# A nanobody against an archaeal PadR domain

The binder covers a largely helical surface of an archaeal PadR transcription regulator's N-terminal domain, where basic and aromatic side chains give way to an acidic loop. All structures and outcomes here are computed from models of the interface, not measured.

Target: MPDTTRYKYIGHPIRLMSRVPDSEECCPPSCCDMRGMLSFQILWELSKKPMNGQELARRIAERRGSRPTPGTIYPALRDLAVRKLIDGTSDGKQVVYTLTETGKQGLVEARRYFYHAFGDIFEDCKTSHSV

Starting nanobody: EVQLVESGGGLVQPGGSLRLSCAASGRIFIVYAMGWYRQAPGKGRELVAGIRALSGRTGYADSVKGRFTISRDNAKNTLYLQMNSLRPEDTAVYYCAFEEIIIGVTEVEYKNYWGQGTLVTVSS

Predicted starting complex, target first:
């Protein structure tokens, strides 16, 4: 079988700009509303480990720069649980959520959709000749 | 399973043109990128032209820029290379390649598919 190229399309290192100034937290952009897709992000975080709603809200806040309220995150968790994409079980003090097998399959479908919808925004910078 | 079949190679005089085709049979679930590679006698394989499946963005090796054009027909699962102003140094076996992106639960993997090659000879 033919071997790899001098560098692969995939895995090619791309220099990324600094995300954030030294002394400031990351904030949502002022140019556009980037809220939404909360259920997708919940499934993604739960793919890493089981966690409760407060930990989910904290991890999502780290990514977004704003914390989803209880009135937003708990209805999303309830909807996912009703659809059997996650399970919630009490550990004595709190409800801990885990992905079900159906939830893992749903996450794959959601990741594929997200790739189709947004995948090209991180392609190599501004050259029509990315070879 | 998945097969890539190149066609359109042959013997041509310098300054001539050829159009290579690559037909994919079988199913590649999500194509990440497609490309044409070439290998001249005694040399390593080099990327000639590529196209990103999602954006359609193309790229070319400096040696062929302005002379070669990569294009695709998604409905036919076919990749093309239009080669104009051919030179003796373009003589090589040309290979079609498709790169599949495989998106799992937490991981991303890539798989390459290659054709058998088609010979292009540019000779006076």

Numbering is sequential along each chain, not by an antibody scheme. Residues are the binder's unless marked as the target's.

## Round 1

I30->W, L54->Y and V105->M enlarge side chains that meet target R112/Y115, Y115/G119/D120 and K104, respectively. Predicted binding is greatly reduced relative to the start. No reliable pose emerges, perhaps because these sites cannot take so much bulk together.

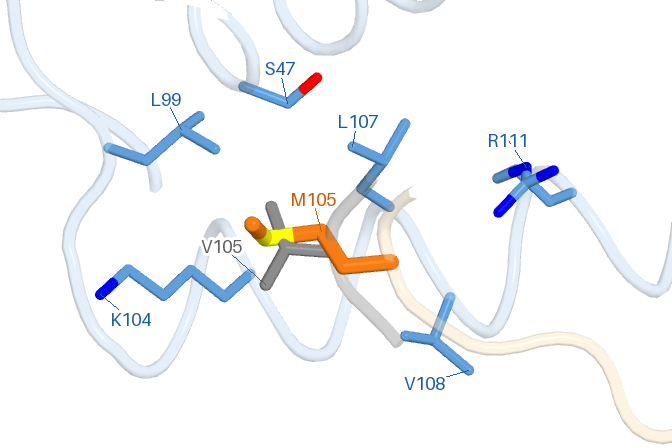
V105->M near target K104, V108 and R111, with the old side chain gray, the new orange and target residues blue. Here and below, any dashes link polar atoms that lie close in one sampled model; the text goes by what most predictions agree on, which may be fewer bonds.

## Round 2

I30->M and I101->M alter two neighbors of target Y115, while S55->V removes a hydroxyl that hydrogen-bonds to target E123. The variant scores below the start. The pose shifts, both methionines keep their partners, and I103 leaves target Y115. V55 touches target D120 and E123, but its nonpolar side chain probably suits these carboxylates poorly.

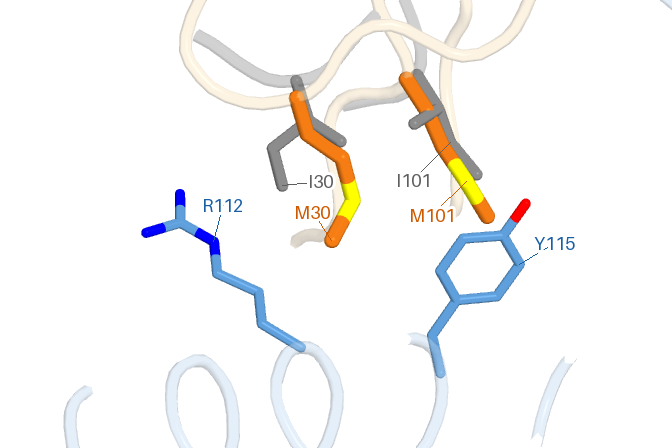
I30->M and I101->M beside target R112 and Y115.

## Round 3

L54->M and I101->V change residues lying against target Y115, and G59->A one that grazes target S128. This design is expected to be a much weaker binder. It has no dependable pose, so contacts cannot identify the cause.

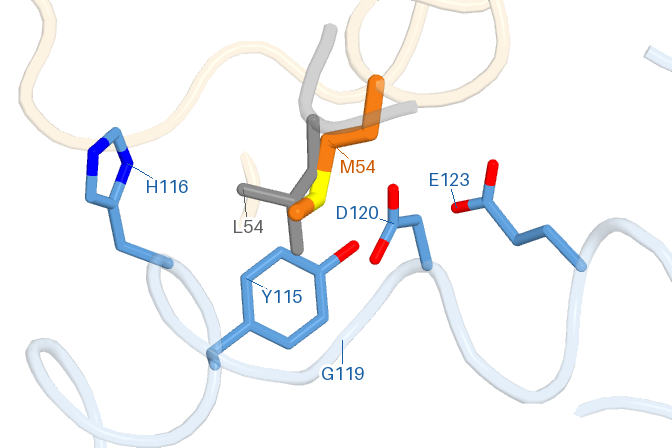
L54->M among target Y115, H116, G119 and D120.

## Round 4

G35->D and G50->P replace glycines without steady target contacts, and I101->F enlarges a neighbor of target Y115. The combination underperforms badly in silico, with no credible pose. Charge and rigidity in place of these glycines may disturb the nanobody's fold.

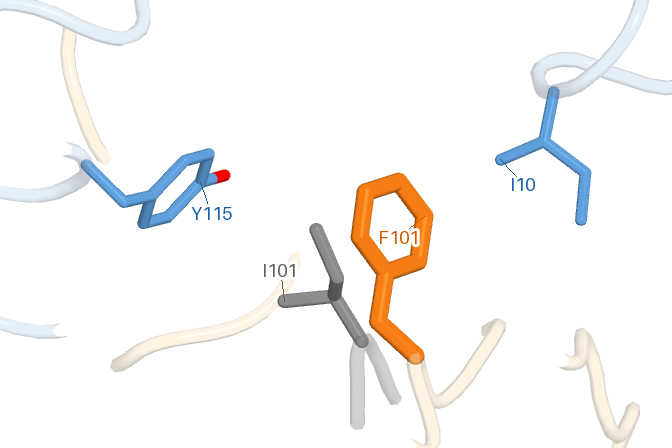
I101->F, overlaid on the earlier pose, near target I10 and Y115.

## Round 5

I101->L, I103->L and V105->P reshape CDR3 where it meets target Y115, R111/R112/Y115 and K104/R111, respectively. They are predicted to weaken binding, so the start remains the running best. P105 keeps the backbone hydrogen bond to target R111 and adds target V108, but L103 loses target Y115, suggesting a subtly altered loop fit.

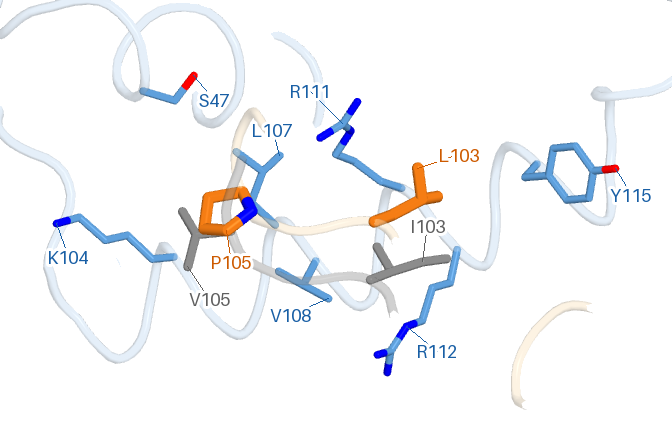
V105->P and I103->L along target K104, V108, R111, R112 and Y115.

## Round 6

F29->D replaces a ring resting on target R112, R52->K alters a salt bridge to target E123, and T106->R lengthens a neighbor of target S47. Predicted binding is improved, and all three carry forward in the new running best.

In the shifted pose, D29 forms a salt bridge with target R112, and R106 spreads across target W44, S47 and K48, while K52 only brushes target E123. Charge pairing and the longer side chain's reach plausibly outweigh that loss, though neither is tested alone.

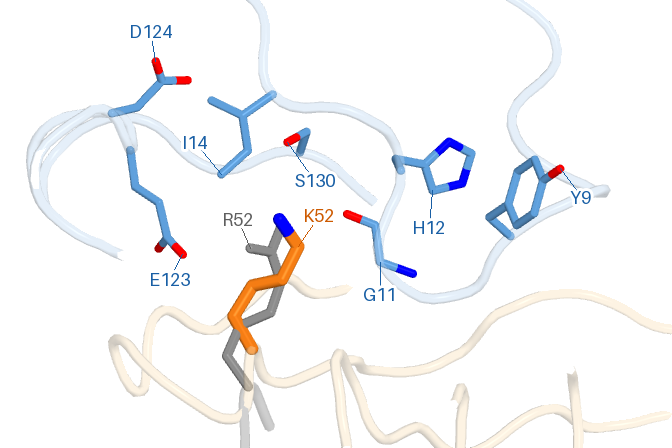
R52->K near target H12, E123 and D124.

## Round 7

R106->T shortens the side chain spanning target W44, S47 and K48. Y32->I changes a residue grazing target H12 and Y115, and K111->Y one with no steady contact. The variant scores far below the running best. I32 meets target Y115 and Y111 reaches target R6, but T106 retains only target S47, a likely cost.

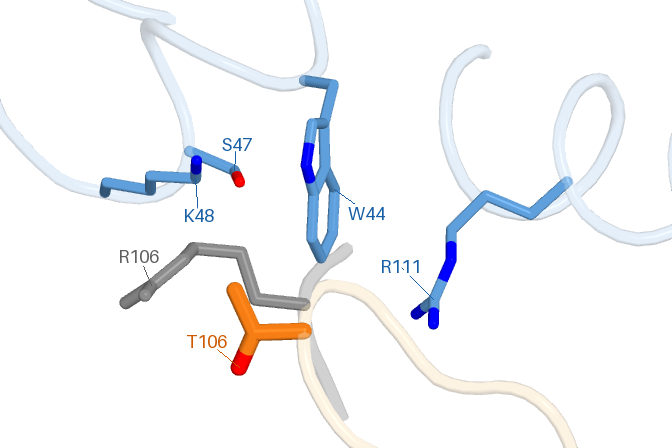
R106->T beside target W44, S47 and K48.

## Round 8

K52->G removes a light contact with target E123, I101->P changes a partner of target Y115, and E109->T a residue without steady contact. Predicted binding is sharply reduced, and the model finds no convincing pose. Glycine may loosen CDR2 while proline distorts CDR3.

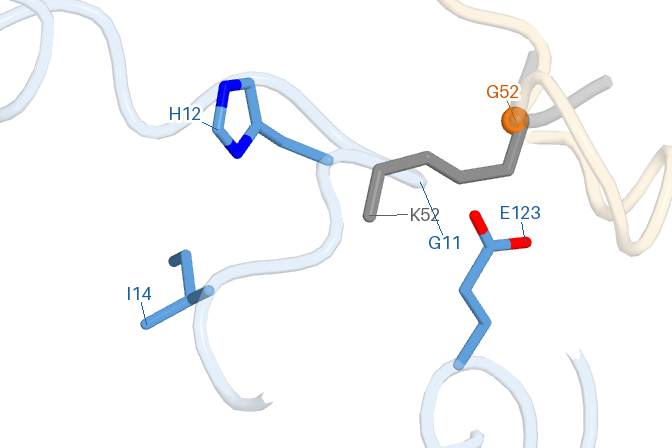
K52->G near target H12 and E123.

## Round 9

R57->Y gives up a salt bridge to target D124. It comes with I101->M, against target Y115, and F98->L, which has no steady contact. The design outperforms the running best in silico and replaces it, with all three substitutions kept.

The pose shifts, and Y57 lies along target E123, D124 and C125, where a broad ring may compensate for the lost charge pair. M101 holds target Y115 as I103 lets go. Methionine also appeared in round 2's lower-scoring variant, so its own contribution is unclear.

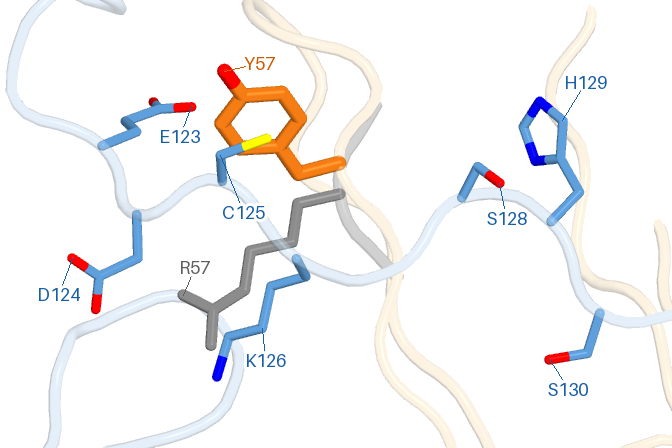
R57->Y along target E123, D124 and C125.

## Round 10

S55->K and G104->W replace residues hydrogen-bonded to target E123 and R111, respectively, while G35->P changes one without steady contact. A much weaker binder is expected. W104 preserves its backbone bond, but K55 trades its hydrogen bond for contact with target D120, and Y57 loses target D124. As in round 2, losing the serine may matter, although proline could also strain the fold.

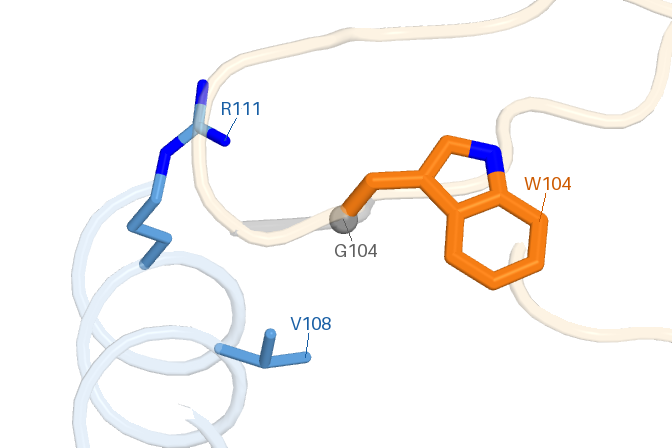
G104->W beside target V108 and R111.

## Round 11

Y57->N removes the ring from target E123, D124 and C125. T58->S trims a residue skimming target T127, and Y110->W enlarges one without steady contact. Predicted binding is essentially unchanged, and the running best stays. N57 hydrogen-bonds to target E123, suggesting that a polar bond can stand in for ring packing.

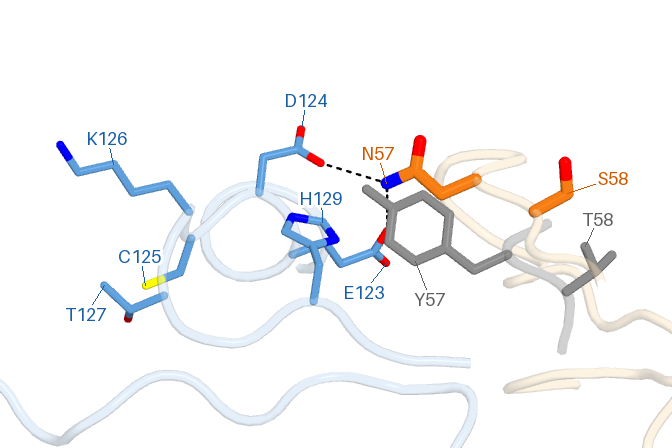
Y57->N and T58->S near target E123, D124, C125 and T127.

## Round 12

R106->W changes the residue covering target W44, S47 and K48. Alongside it, Y32->H alters a slight contact with target Y115, and A33->M a residue with no steady partner. The variant scores far below the running best. Although I103 regains target Y115, W106 only grazes target W44, S47 and R111, so a rigid ring seems a poor replacement for flexible arginine.

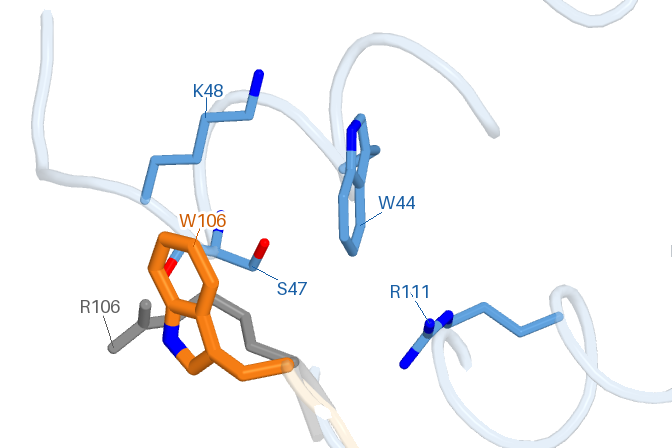
R106->W near target W44, S47, K48 and R111.

## Round 13

Y32->H recurs beside target Y115, now with Y57->A and R106->I, which shorten the side chains on target E123/D124/C125 and W44/S47/K48. The set is predicted to weaken binding greatly. H32 and the I106 backbone gain hydrogen bonds to target Y115 and R111, respectively. However, A57 loses contact and I106 leaves target W44 and K48, probably the larger effects.

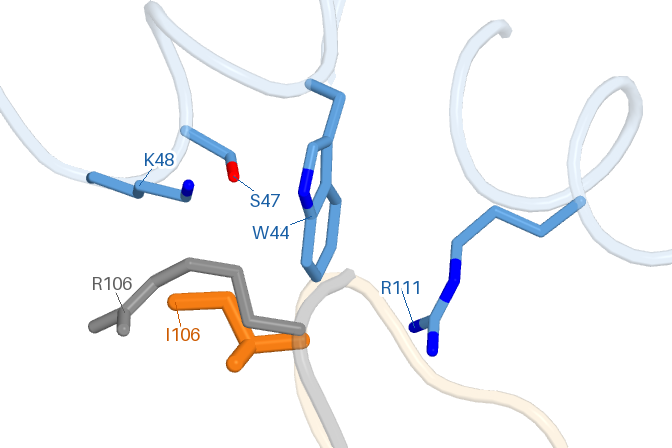
R106->I near target W44, S47, K48 and R111.

## Round 14

Y32->S shrinks a marginal neighbor of target Y115, while I103->W and R106->F place rings where the binder meets target R111/R112 and W44/S47/K48. The design underperforms severely in silico. No trustworthy pose remains, so crowding by the rings is only a conjecture.

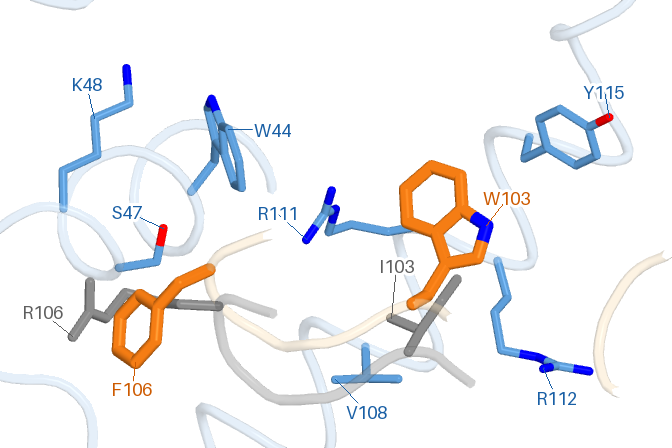
I103->W and R106->F near target W44, K48, R111 and R112.

## Round 15

D29->Q neutralizes the salt-bridge partner of target R112, L54->V shortens the residue on target Y115/H116/G119/D120, and Y32->R adds charge near target Y115. Predicted binding is greatly reduced. Q29 still hydrogen-bonds to target R112, V54 loses target H116 and G119, and R32 makes only glancing contacts. Weaker electrostatics and thinner packing may both contribute.

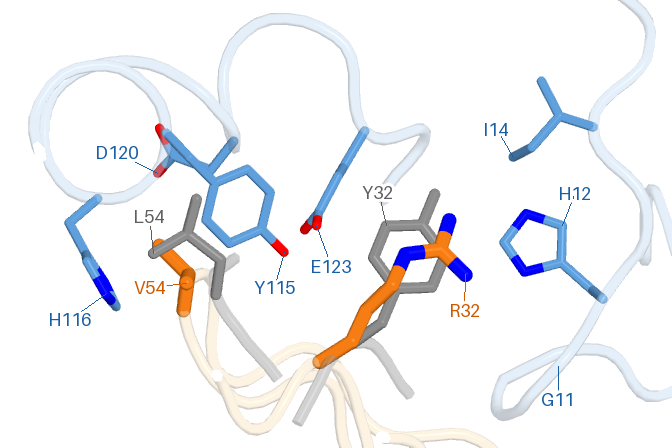
L54->V and Y32->R near target H12, Y115, H116 and D120.

## Round 16

Y32->W and E99->D change residues lightly touching target Y115 and Y7, respectively, and Y110->T one without steady contact. The variant scores below the running best. The pose shifts: W32 rests on target G11, H12 and P13, D99 hydrogen-bonds to the target G11 backbone, and Y57 loses target C125. These mostly added contacts do not explain the decline.

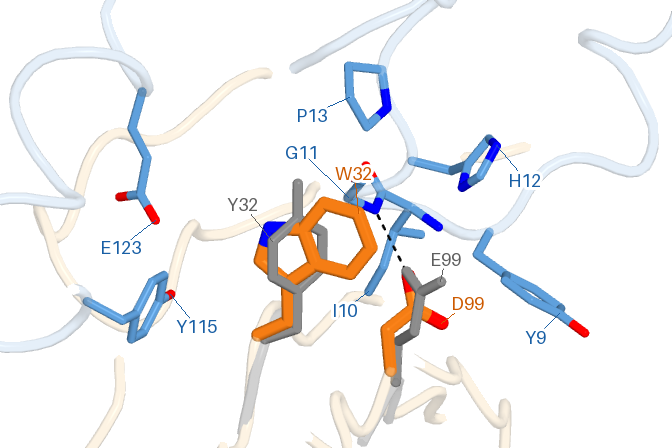
Y32->W and E99->D near target G11, H12 and P13.

## What this target wants

The best design overall is round 9's, carrying F29->D, R52->K, R57->Y, F98->L, I101->M and T106->R. It is expected to be a much stronger binder than the start, with moderate confidence in its modelled interface.

Final nanobody: EVQLVESGGGLVQPGGSLRLSCAASGRIDIVYAMGWYRQAPGKGRELVAGIKALSGYTGYADSVKGRFTISRDNAKNTLYLQMNSLRPEDTAVYYCALEEMIIGVREVEYKNYWGQGTLVTVSS

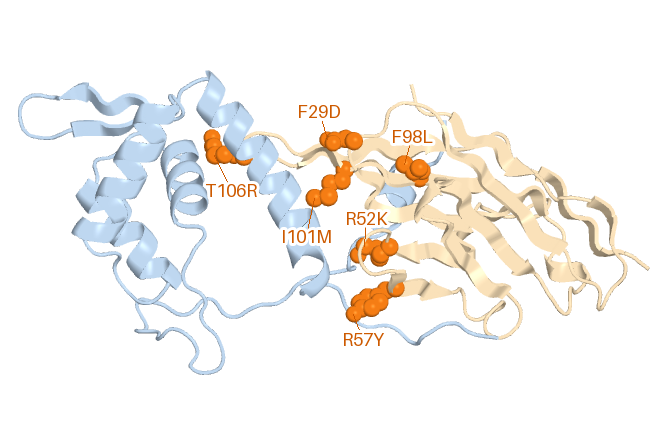
The final complex, with the target pale blue, the binder pale orange and side chains that differ from the start as orange spheres.

Because substitutions came in groups, individual preferences are inferences. The predictions favor aliphatic packing around target Y115 from I30, L54 and M101, with I103 on target R111 and R112. The backbone of G104, V105 and E107 anchors target R111 through hydrogen bonds.

Around this core, they favor an acid at 29 facing target R112 and a long, flexible arginine at 106 across target W44, S47 and K48. Target E123 takes a salt bridge from K52 in the final model and a hydrogen bond from S55. Position 57 accommodates either a packing tyrosine or a hydrogen-bonding asparagine.

The predictions discourage short or aromatic residues at 106, alanine at 57, replacing L54, S55 or Y32, and putting proline or charge in place of G35 or G50.